The surface that this nanobody covers on its target, the UPF0738 protein AV649_00535 from Bacillaceae, runs across several strands and their loops and onto a neighbouring helical region. It offers tyrosine rings and aliphatic side chains for packing, exposed backbone for hydrogen bonds, and a scattering of acidic groups.

Target sequence: MRKVIQFHKTSVENGVLILHTEQDDLLSGIQAAGQIIADSDRFAFVYLAENEEEYVYLYLEEPMWQDLKSALEKGMPVMARGTERTLELHQFQEELQYLVENIQGNGNYGDEMVAKVEAVFFH

Starting nanobody: QVQLQESGGGLVQPGSSLRLSCAASGFDFDDYLMHWVRQAPGKGPEWVSIITGDIGATNYATSVKGRFSISRDNPSKTLYLQMNSLRPEDSAVYYCARTDPGAKGYPREGAYSYRGQGTQVTVSS

This is the structural model for those sequences.
Amino acid sequence: MRKVIQFHKTSVENGVLILHTEQDDLLSGIQAAGQIIADSDRFAFVYLAENEEEYVYLYLEEPMWQDLKSALEKGMPVMARGTERTLELHQFQEELQYLVENIQGNGNYGDEMVAKVEAVFFH
Amino acid sequence: QVQLQESGGGLVQPGSSLRLSCAASGFDFDDYLMHWVRQAPGKGPEWVSIITGDIGATNYATSVKGRFSISRDNPSKTLYLQMNSLRPEDSAVYYCARTDPGAKGYPREGAYSYRGQGTQVTVSS
Repeated sequence: MRKVIQFHKTSVENGVLILHTEQDDLLSGIQAAGQIIADSDRFAFVYLAENEEEYVYLYLEEPMWQDLKSALEKGMPVMARGTERTLELHQFQEELQYLVENIQGNGNYGDEMVAKVEAVFFH
Repeated sequence: QVQLQESGGGLVQPGSSLRLSCAASGFDFDDYLMHWVRQAPGKGPEWVSIITGDIGATNYATSVKGRFSISRDNPSKTLYLQMNSLRPEDSAVYYCARTDPGAKGYPREGAYSYRGQGTQVTVSS
């Protein structure tokens, strides 16, 4: 069964983009895996994290994409934060840039996903 | 034991399509990220694509953008690569590959926990 972390808000603190979650139990047991992939059906980017046995998917849903674009443009580190722990999402900039360029004009992701990504990241 | 068996390669002309298959056994296929990777003569391995086990989340190498499509059929434990508009530079041995949680190295840098024996794709007139 897939394990998912969702984020309810974002903030910028001292030049770092913070993705806020209340799912502390999942957040406390994982490490960042440094890859971003696309879930076109949910219009989301997915940052991979992992524990010793399985992957945990950090969902970067469309409402936060403007903040992700700003972080990309400014070279800001990105972190996932719960109440007890903050996890650095290493390779975030490189992975996100690679993915949005892969999606641009690429019908393999579906027309609606492509249009949404282009609207935020390429205009 | 983990087994991955690729098939579907061949000798084709530029502009052709091929569909590669990878039969997986010896593990719970649905739980694992799967990749396609290729290696041309005299080159290091080149990552091609990734797909997640349960939802089909994907990414592709820039070199195959818009031409290749990864998919999987979890009931049959089979991974696929649809390759369209093939070019001579796509000629390589193609491997399906599995990465495990916590494995060292990144798949895009050629680090995989398991891979198959490969299937040869040759694009030549």

The structures and binding effects here are model predictions, and experiments might show something different. Residues are numbered sequentially along each chain, not by an antibody scheme.

At the start, the binder's CDR2 lies over target Ile37, CDR1 touches target Tyr55, and CDR3 reaches from target Glu50 to Glu95. The framework meets the target from Tyr98 to Tyr109. Each round makes its replacements in the binder, beginning from the running best.

Round 1. Is predicted binding lost with P101R?

Result: No, it is preserved, and the starting design remains the running best. In CDR3, Pro101 rests against target Glu53, Glu54 and Tyr55. Arginine keeps these neighbours and also reaches target Glu50, but forms no salt bridge. A positive charge near acidic groups is apparently not enough here.

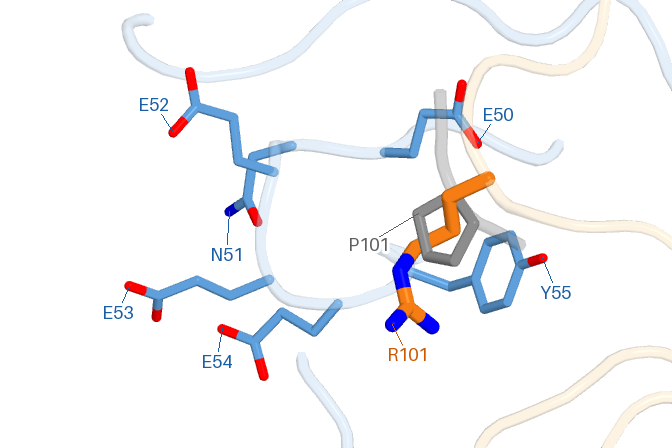
P101R, with the old side chain in gray, the new one in orange, and target residues Glu50 through Tyr55 in blue. Here and below, any dashes link polar atoms that lie close in one sampled model; the text counts only contacts that most of the models share.

Round 2. Would you expect T58K to help this binder engage the target?

Result: Yes, it is predicted to help, and Lys58 is carried forward. Either residue at this CDR2 position makes a backbone-to-backbone hydrogen bond with target Ala38. The gain may be indirect: binder Asn59 and the backbone of binder Tyr60 now hydrogen-bond to target Tyr109, although binder Thr52 loses touch with target Tyr57.

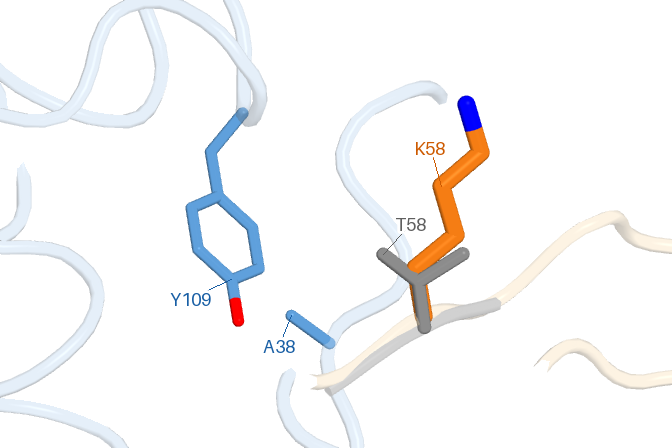
T58K with target Ala38 and Tyr109.

Round 3. We would like to know whether T52V should be considered a downgrade from the running best. Is it one?

Result: No, it is a predicted upgrade and becomes the running best. In CDR2, Thr52 touches target Ile37, whereas valine also meets target Tyr57, and binder Thr99 gains a hydrogen bond to target Tyr55. Exchanging a hydroxyl for a methyl may improve the local fit with little change in size.

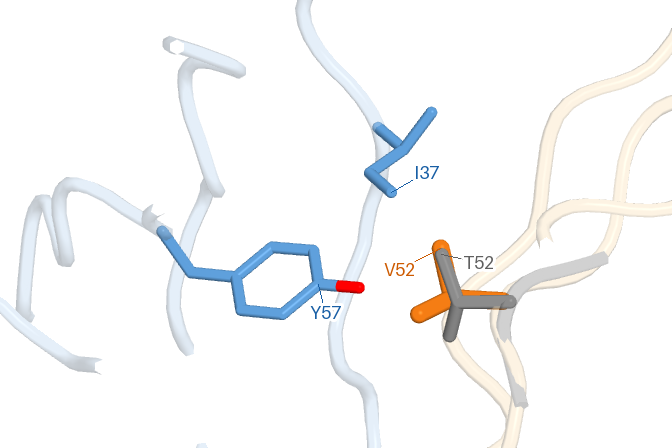
T52V with target Ile37 and Tyr57.

Round 4. Does V52I cost the design binding?

Result: Yes, predicted binding declines sharply, so Val52 stays. Isoleucine meets the same target residues, Ile37 and Tyr57, while the newly gained bond from binder Thr99 to target Tyr55 disappears. Extra bulk on a side chain branched close to the backbone may fit poorly, but the contacts do not account for so large a drop.

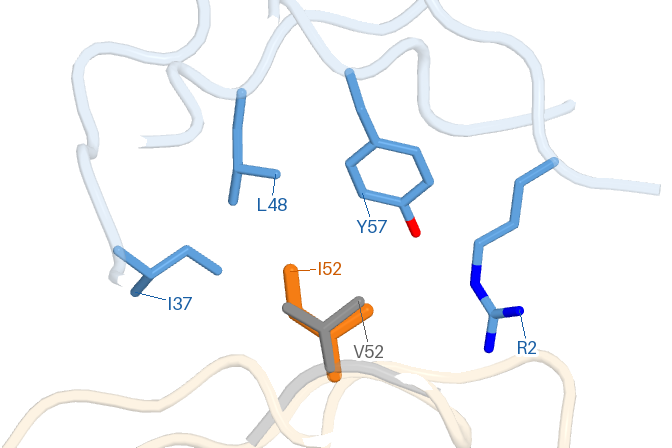
V52I with target Arg2, Ile37, Leu48 and Tyr57.

Round 5. Would you expect K104R+P107T to improve engagement?

Result: No, the pair is predicted to hinder it and is set aside. Both positions lie in CDR3. Neither lysine nor arginine at 104 holds a lasting contact with the target. At 107, proline's packing against target Gln35 gives way to a hydrogen bond from threonine, and binder Thr99 loses a bond to target Tyr55. Neither replacement can be blamed separately.

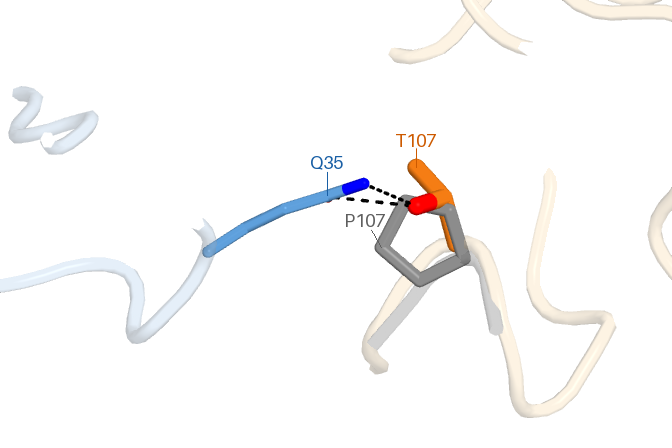
P107T with target Gln35.

Round 6. Should the Y106N variant be considered a downgrade?

Result: Yes, it is a computed downgrade, and Tyr106 stays in CDR3. In the running best, this tyrosine lies against target Gly34 and His90 and hydrogen-bonds to the histidine. Asparagine only grazes target Gly34, Gln35 and Glu95, probably because it lacks the ring's reach and surface.

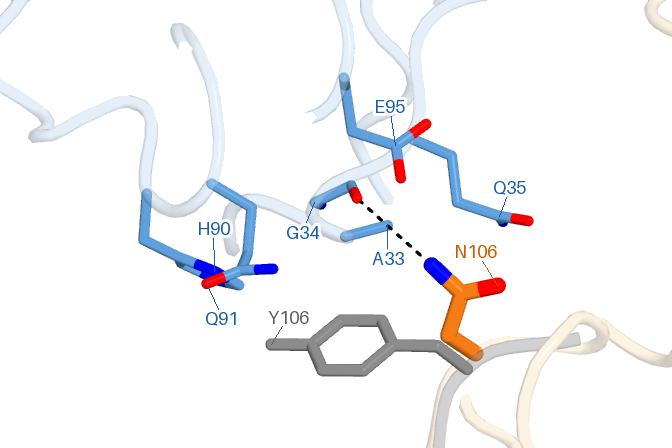
Y106N with target Ala33, Gly34, Gln35, His90 and Glu95.

Round 7. Is binding lost with V52Q+I55L?

Result: No, a gain is predicted, and both CDR2 replacements are carried forward. Gln52 keeps valine's contacts with target Ile37 and Tyr57. Where Ile55 touches target Arg2, Leu55 leans on target Tyr59 and hydrogen-bonds through its backbone to target Arg42. Binder Ala57 and Asn59 add packing against target Ala38 and Ile37, respectively. A better-seated CDR2 may outweigh the contacts that CDR3 loses, though this round cannot divide the credit.

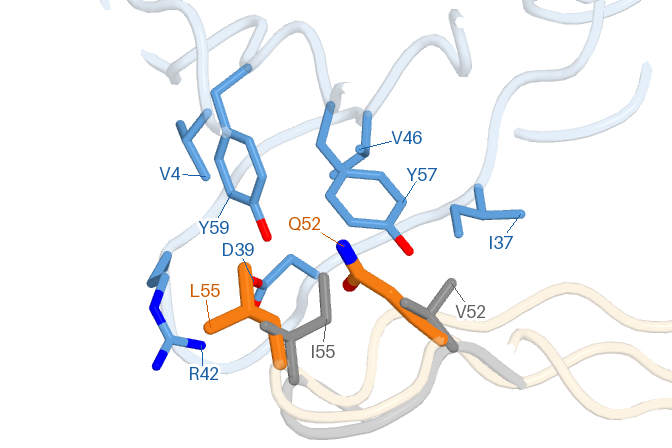
V52Q+I55L with target Ile37, Arg42, Tyr57 and Tyr59.

Round 8. Would you expect D31Y to help the binder hold the target?

Result: Yes, it helps in the prediction and joins the running best. Asp31 in CDR1 merely brushes target Met1. Tyrosine packs against target Met1 and Tyr55 and hydrogen-bonds to the latter's backbone. Binder Tyr32 now also touches that target tyrosine, and the backbone of binder Leu33 bonds to it. The ring seems to anchor the loop, although binder Pro107 leaves target Gln35.

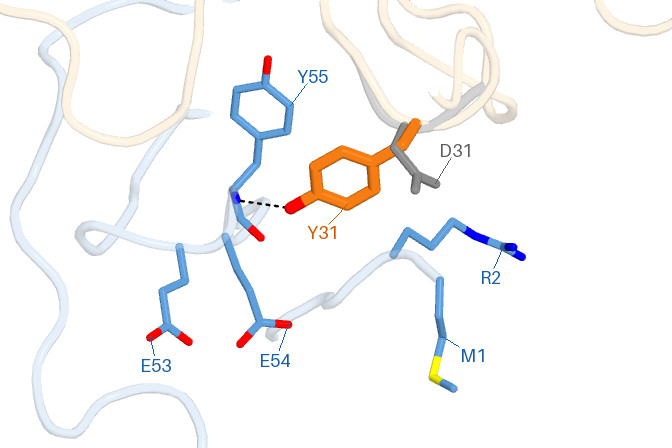
D31Y with target Met1, Arg2, Glu53, Glu54 and Tyr55.

Round 9. Should we count Y31H as a step down from the running best?

Result: Yes, a step down is predicted, so Tyr31 is kept. Histidine makes only glancing contact with target Met1 and Tyr55. The tyrosine's hydrogen bond goes, as do the contacts just gained by binder Tyr32 and Leu33. A smaller, more polar ring apparently cannot hold CDR1 in the same place.

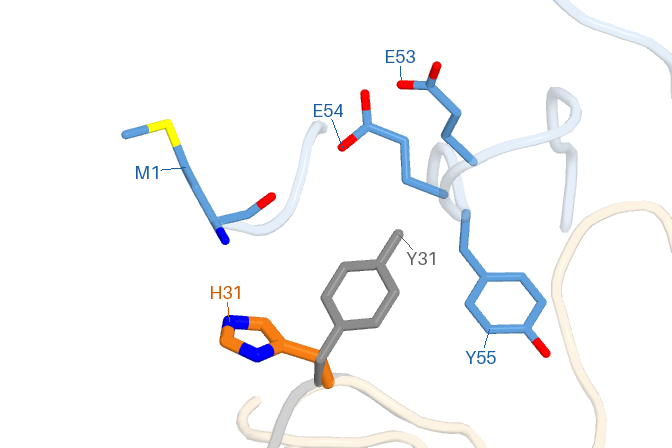
Y31H with target Met1, Glu53, Glu54 and Tyr55.

Round 10. Does binding weaken with L33P?

Result: Yes, modelled binding falls steeply, and Leu33 stays. Proline still touches target Tyr55, but leucine's backbone hydrogen bond to it is lost, consistent with proline having no amide hydrogen. Binder Tyr31 and Tyr32 also let go of that target residue, which suggests that CDR1 has shifted.

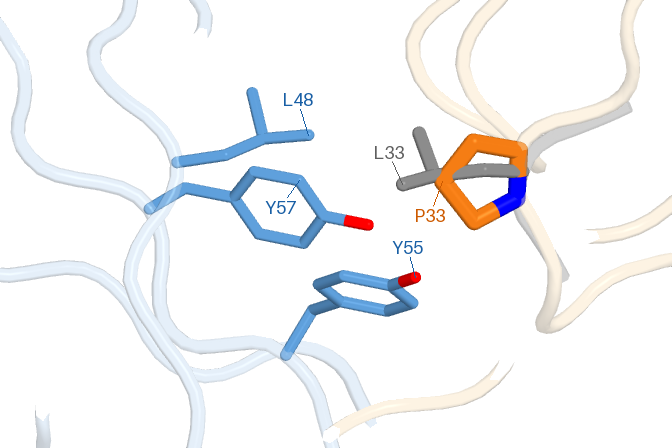
L33P with target Leu48, Tyr55 and Tyr57.

Round 11. Would you expect L55F to strengthen engagement?

Result: No, predicted engagement seems unaffected, and Leu55 is retained. In the running best, this leucine sits against target Arg2 and Tyr59. Phenylalanine keeps both and adds target Arg42, while the backbone of binder Asp30 bonds to target Arg2. The extra contacts bring no evident benefit.

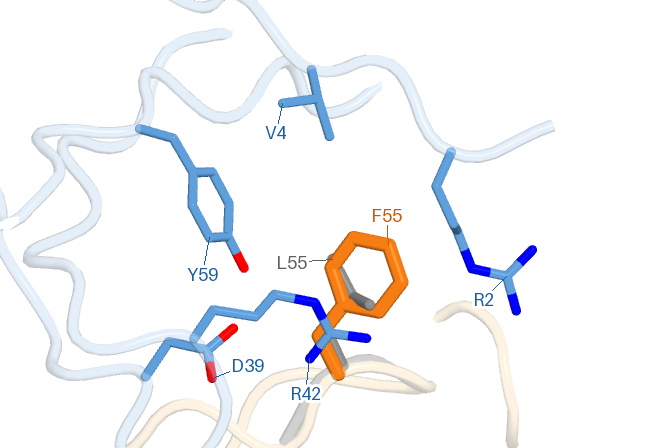
L55F with target Arg2, Val4, Asp39, Arg42 and Tyr59.

Round 12. Is the L33Y variant to be considered a downgrade?

Result: Yes, a large one is predicted, and it is dropped. Leu33 meets target Tyr55 through both packing and a backbone bond. With tyrosine there, the binder cannot be placed reliably, so its new contacts are unknown. Crowding by the larger ring is one possible cause.

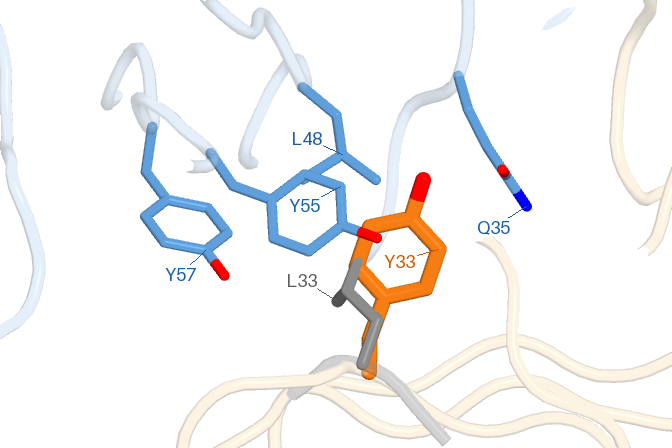
L33Y with target Gln35, Leu48, Tyr55 and Tyr57.

Round 13. Is binding lost with Q52V?

Result: Yes, computed binding declines greatly, so Gln52 remains. Both side chains meet target Ile37 and Tyr57, but with valine, binder Tyr31 and Tyr32 lose their hold on target Tyr55. Contacts gained elsewhere do not compensate. This reversal isolates glutamine's value in the current design, where its flexible, polar side chain may let CDR1 and CDR2 settle together.

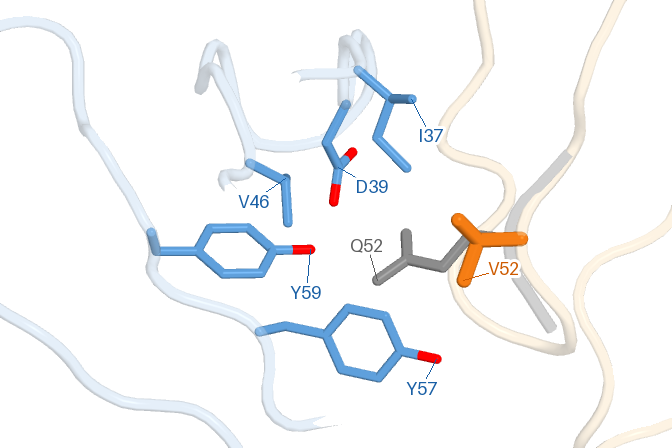
Q52V with target Ile37, Asp39, Val46, Tyr57 and Tyr59.

Round 14. Would you expect N59T+G102Y to help this binder engage the target?

Result: No, the pair is predicted to hinder engagement severely, and neither is kept. In CDR2, Asn59 hydrogen-bonds to target Tyr109 and the backbone of target Ile36, and touches target Ile37 and Leu99. Threonine retains only the Tyr109 bond and adds one to target Asn102. In CDR3, Tyr102 keeps glycine's backbone bond to target Glu50 and adds packing against target Gln31, Asn51 and Glu52. Meanwhile, CDR1 loses much of its contact with target Tyr55. Either replacement, or both, could be responsible.

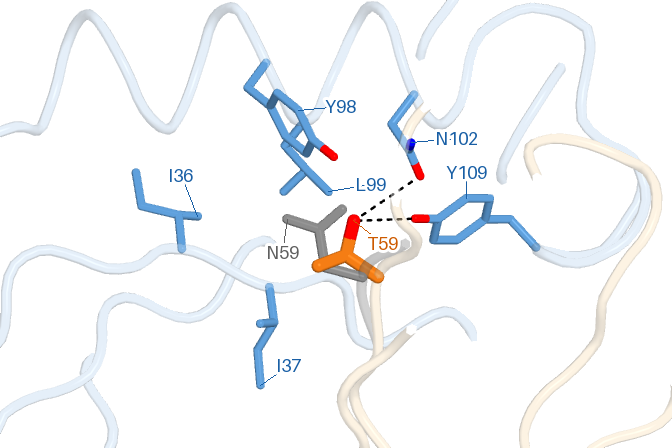
N59T with target Ile36, Ile37, Leu99, Asn102 and Tyr109.

Round 15. Should L33E be judged a downgrade from the running best?

Result: Yes, a major predicted downgrade, and Leu33 again stays. No trustworthy bound arrangement emerges to compare with leucine's contacts on target Tyr55. A charged group may be costly to bury against that ring. Together with proline and tyrosine, glutamate suggests that backbone, size and polarity all matter here.

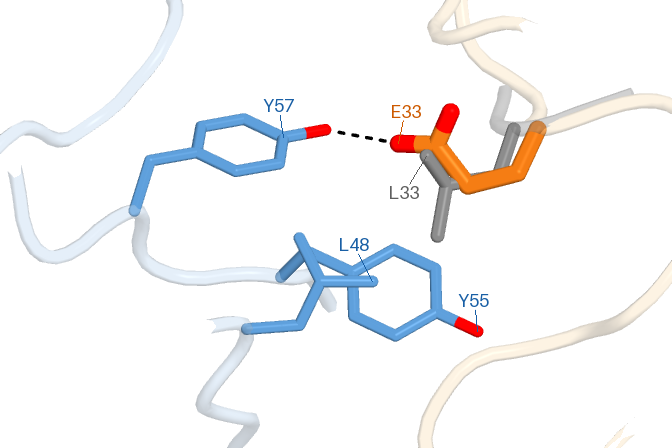
L33E with target Leu48, Tyr55 and Tyr57.

Round 16. Is any binding given up with L55W?

Result: No, predicted binding is about the same, and the running best is unchanged. Tryptophan keeps leucine's contacts with target Arg2 and Tyr59 and extends to target Val4 and Arg42. As with phenylalanine, the site seems to have room for a ring without rewarding it.

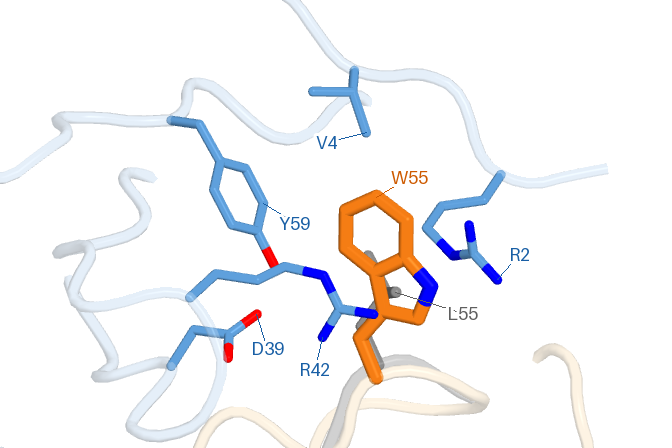
L55W with target Arg2, Val4, Asp39, Arg42 and Tyr59.

Round 17. Would you expect L55I to aid engagement?

Result: No, it is predicted to hinder it, so Leu55 is kept. Isoleucine touches target Arg2 but misses target Tyr59, which leucine, phenylalanine and tryptophan all reach. Binder Tyr32 also parts from target Tyr55, and binder Ala57 from target Ala38. Branching next to the backbone may put the bulk where it is less useful.

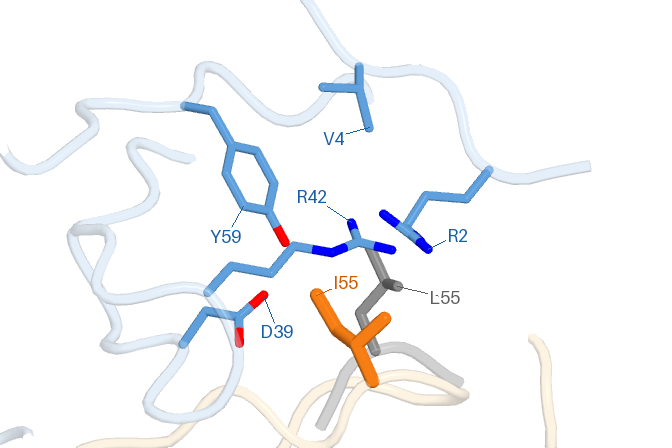
L55I with target Arg2, Val4, Asp39, Arg42 and Tyr59.

Round 18. We would like to know how Q52W+L55W compares with the running best. Is it a downgrade?

Result: Yes, a large one in the prediction, and it is not adopted. Trp52 keeps glutamine's neighbours, adds target Arg2 and Tyr59, and hydrogen-bonds to target Tyr57. Trp55 gives up those same Arg2 and Tyr59 contacts and touches only target Arg42, while binder Tyr31 and Tyr32 release target Tyr55. Since L55W alone is neutral, the likely cause is Trp52, by itself or by competing with Trp55 for space.

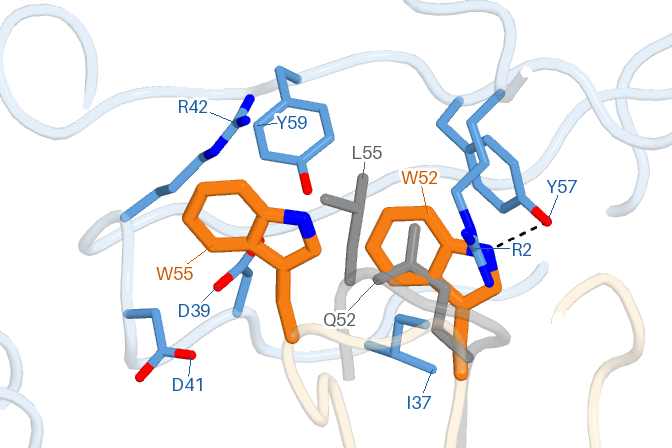
Q52W+L55W with target Arg2, Ile37, Arg42, Tyr57 and Tyr59.

The overall best is the design from round 8, which carries D31Y+T52Q+I55L+T58K. It is predicted to bind far better than the starting nanobody, and its interface is modelled with confidence.

Final nanobody: QVQLQESGGGLVQPGSSLRLSCAASGFDFDYYLMHWVRQAPGKGPEWVSIIQGDLGAKNYATSVKGRFSISRDNPSKTLYLQMNSLRPEDSAVYYCARTDPGAKGYPREGAYSYRGQGTQVTVSS

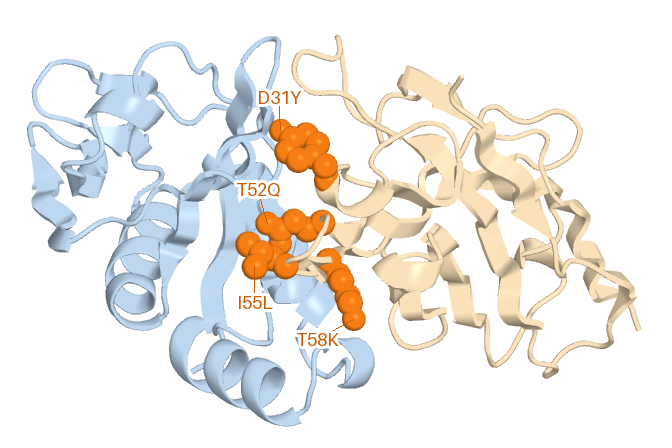
The whole final complex, with the target in pale blue, the binder in pale orange, and side chains that differ from the start as orange spheres.

What does this target want from a binder? The predictions favor a CDR1 gathered around target Tyr55, with tyrosine at binder position 31 to pack and hydrogen-bond, Tyr32 beside it, and leucine at 33 to supply moderate hydrophobic bulk and a backbone bond. In CDR2, they favor glutamine at 52 over target Ile37 and Tyr57, and a hydrophobic residue at 55 that reaches target Tyr59, where leucine suffices and larger rings are tolerated. Lysine is preferred to threonine at 58, and tyrosine to asparagine at 106 in CDR3.

Other parts of the modelled interface are never tested singly. Binder Asn59 links target Ile36 and Tyr109, binder Asp54 and Arg108 form salt bridges with target Arg2 and Glu95, respectively, and the framework lies along the target's helical region.

The predictions argue against aspartate or histidine at binder position 31, proline, tyrosine or glutamate at 33, and side chains branched next to the backbone at 52 or 55. They also disfavor K104R+P107T, N59T+G102Y and Q52W+L55W. Several of the largest predicted losses add contacts in one place while loosening CDR1 from target Tyr55, so a replacement is best judged by what happens across the whole interface.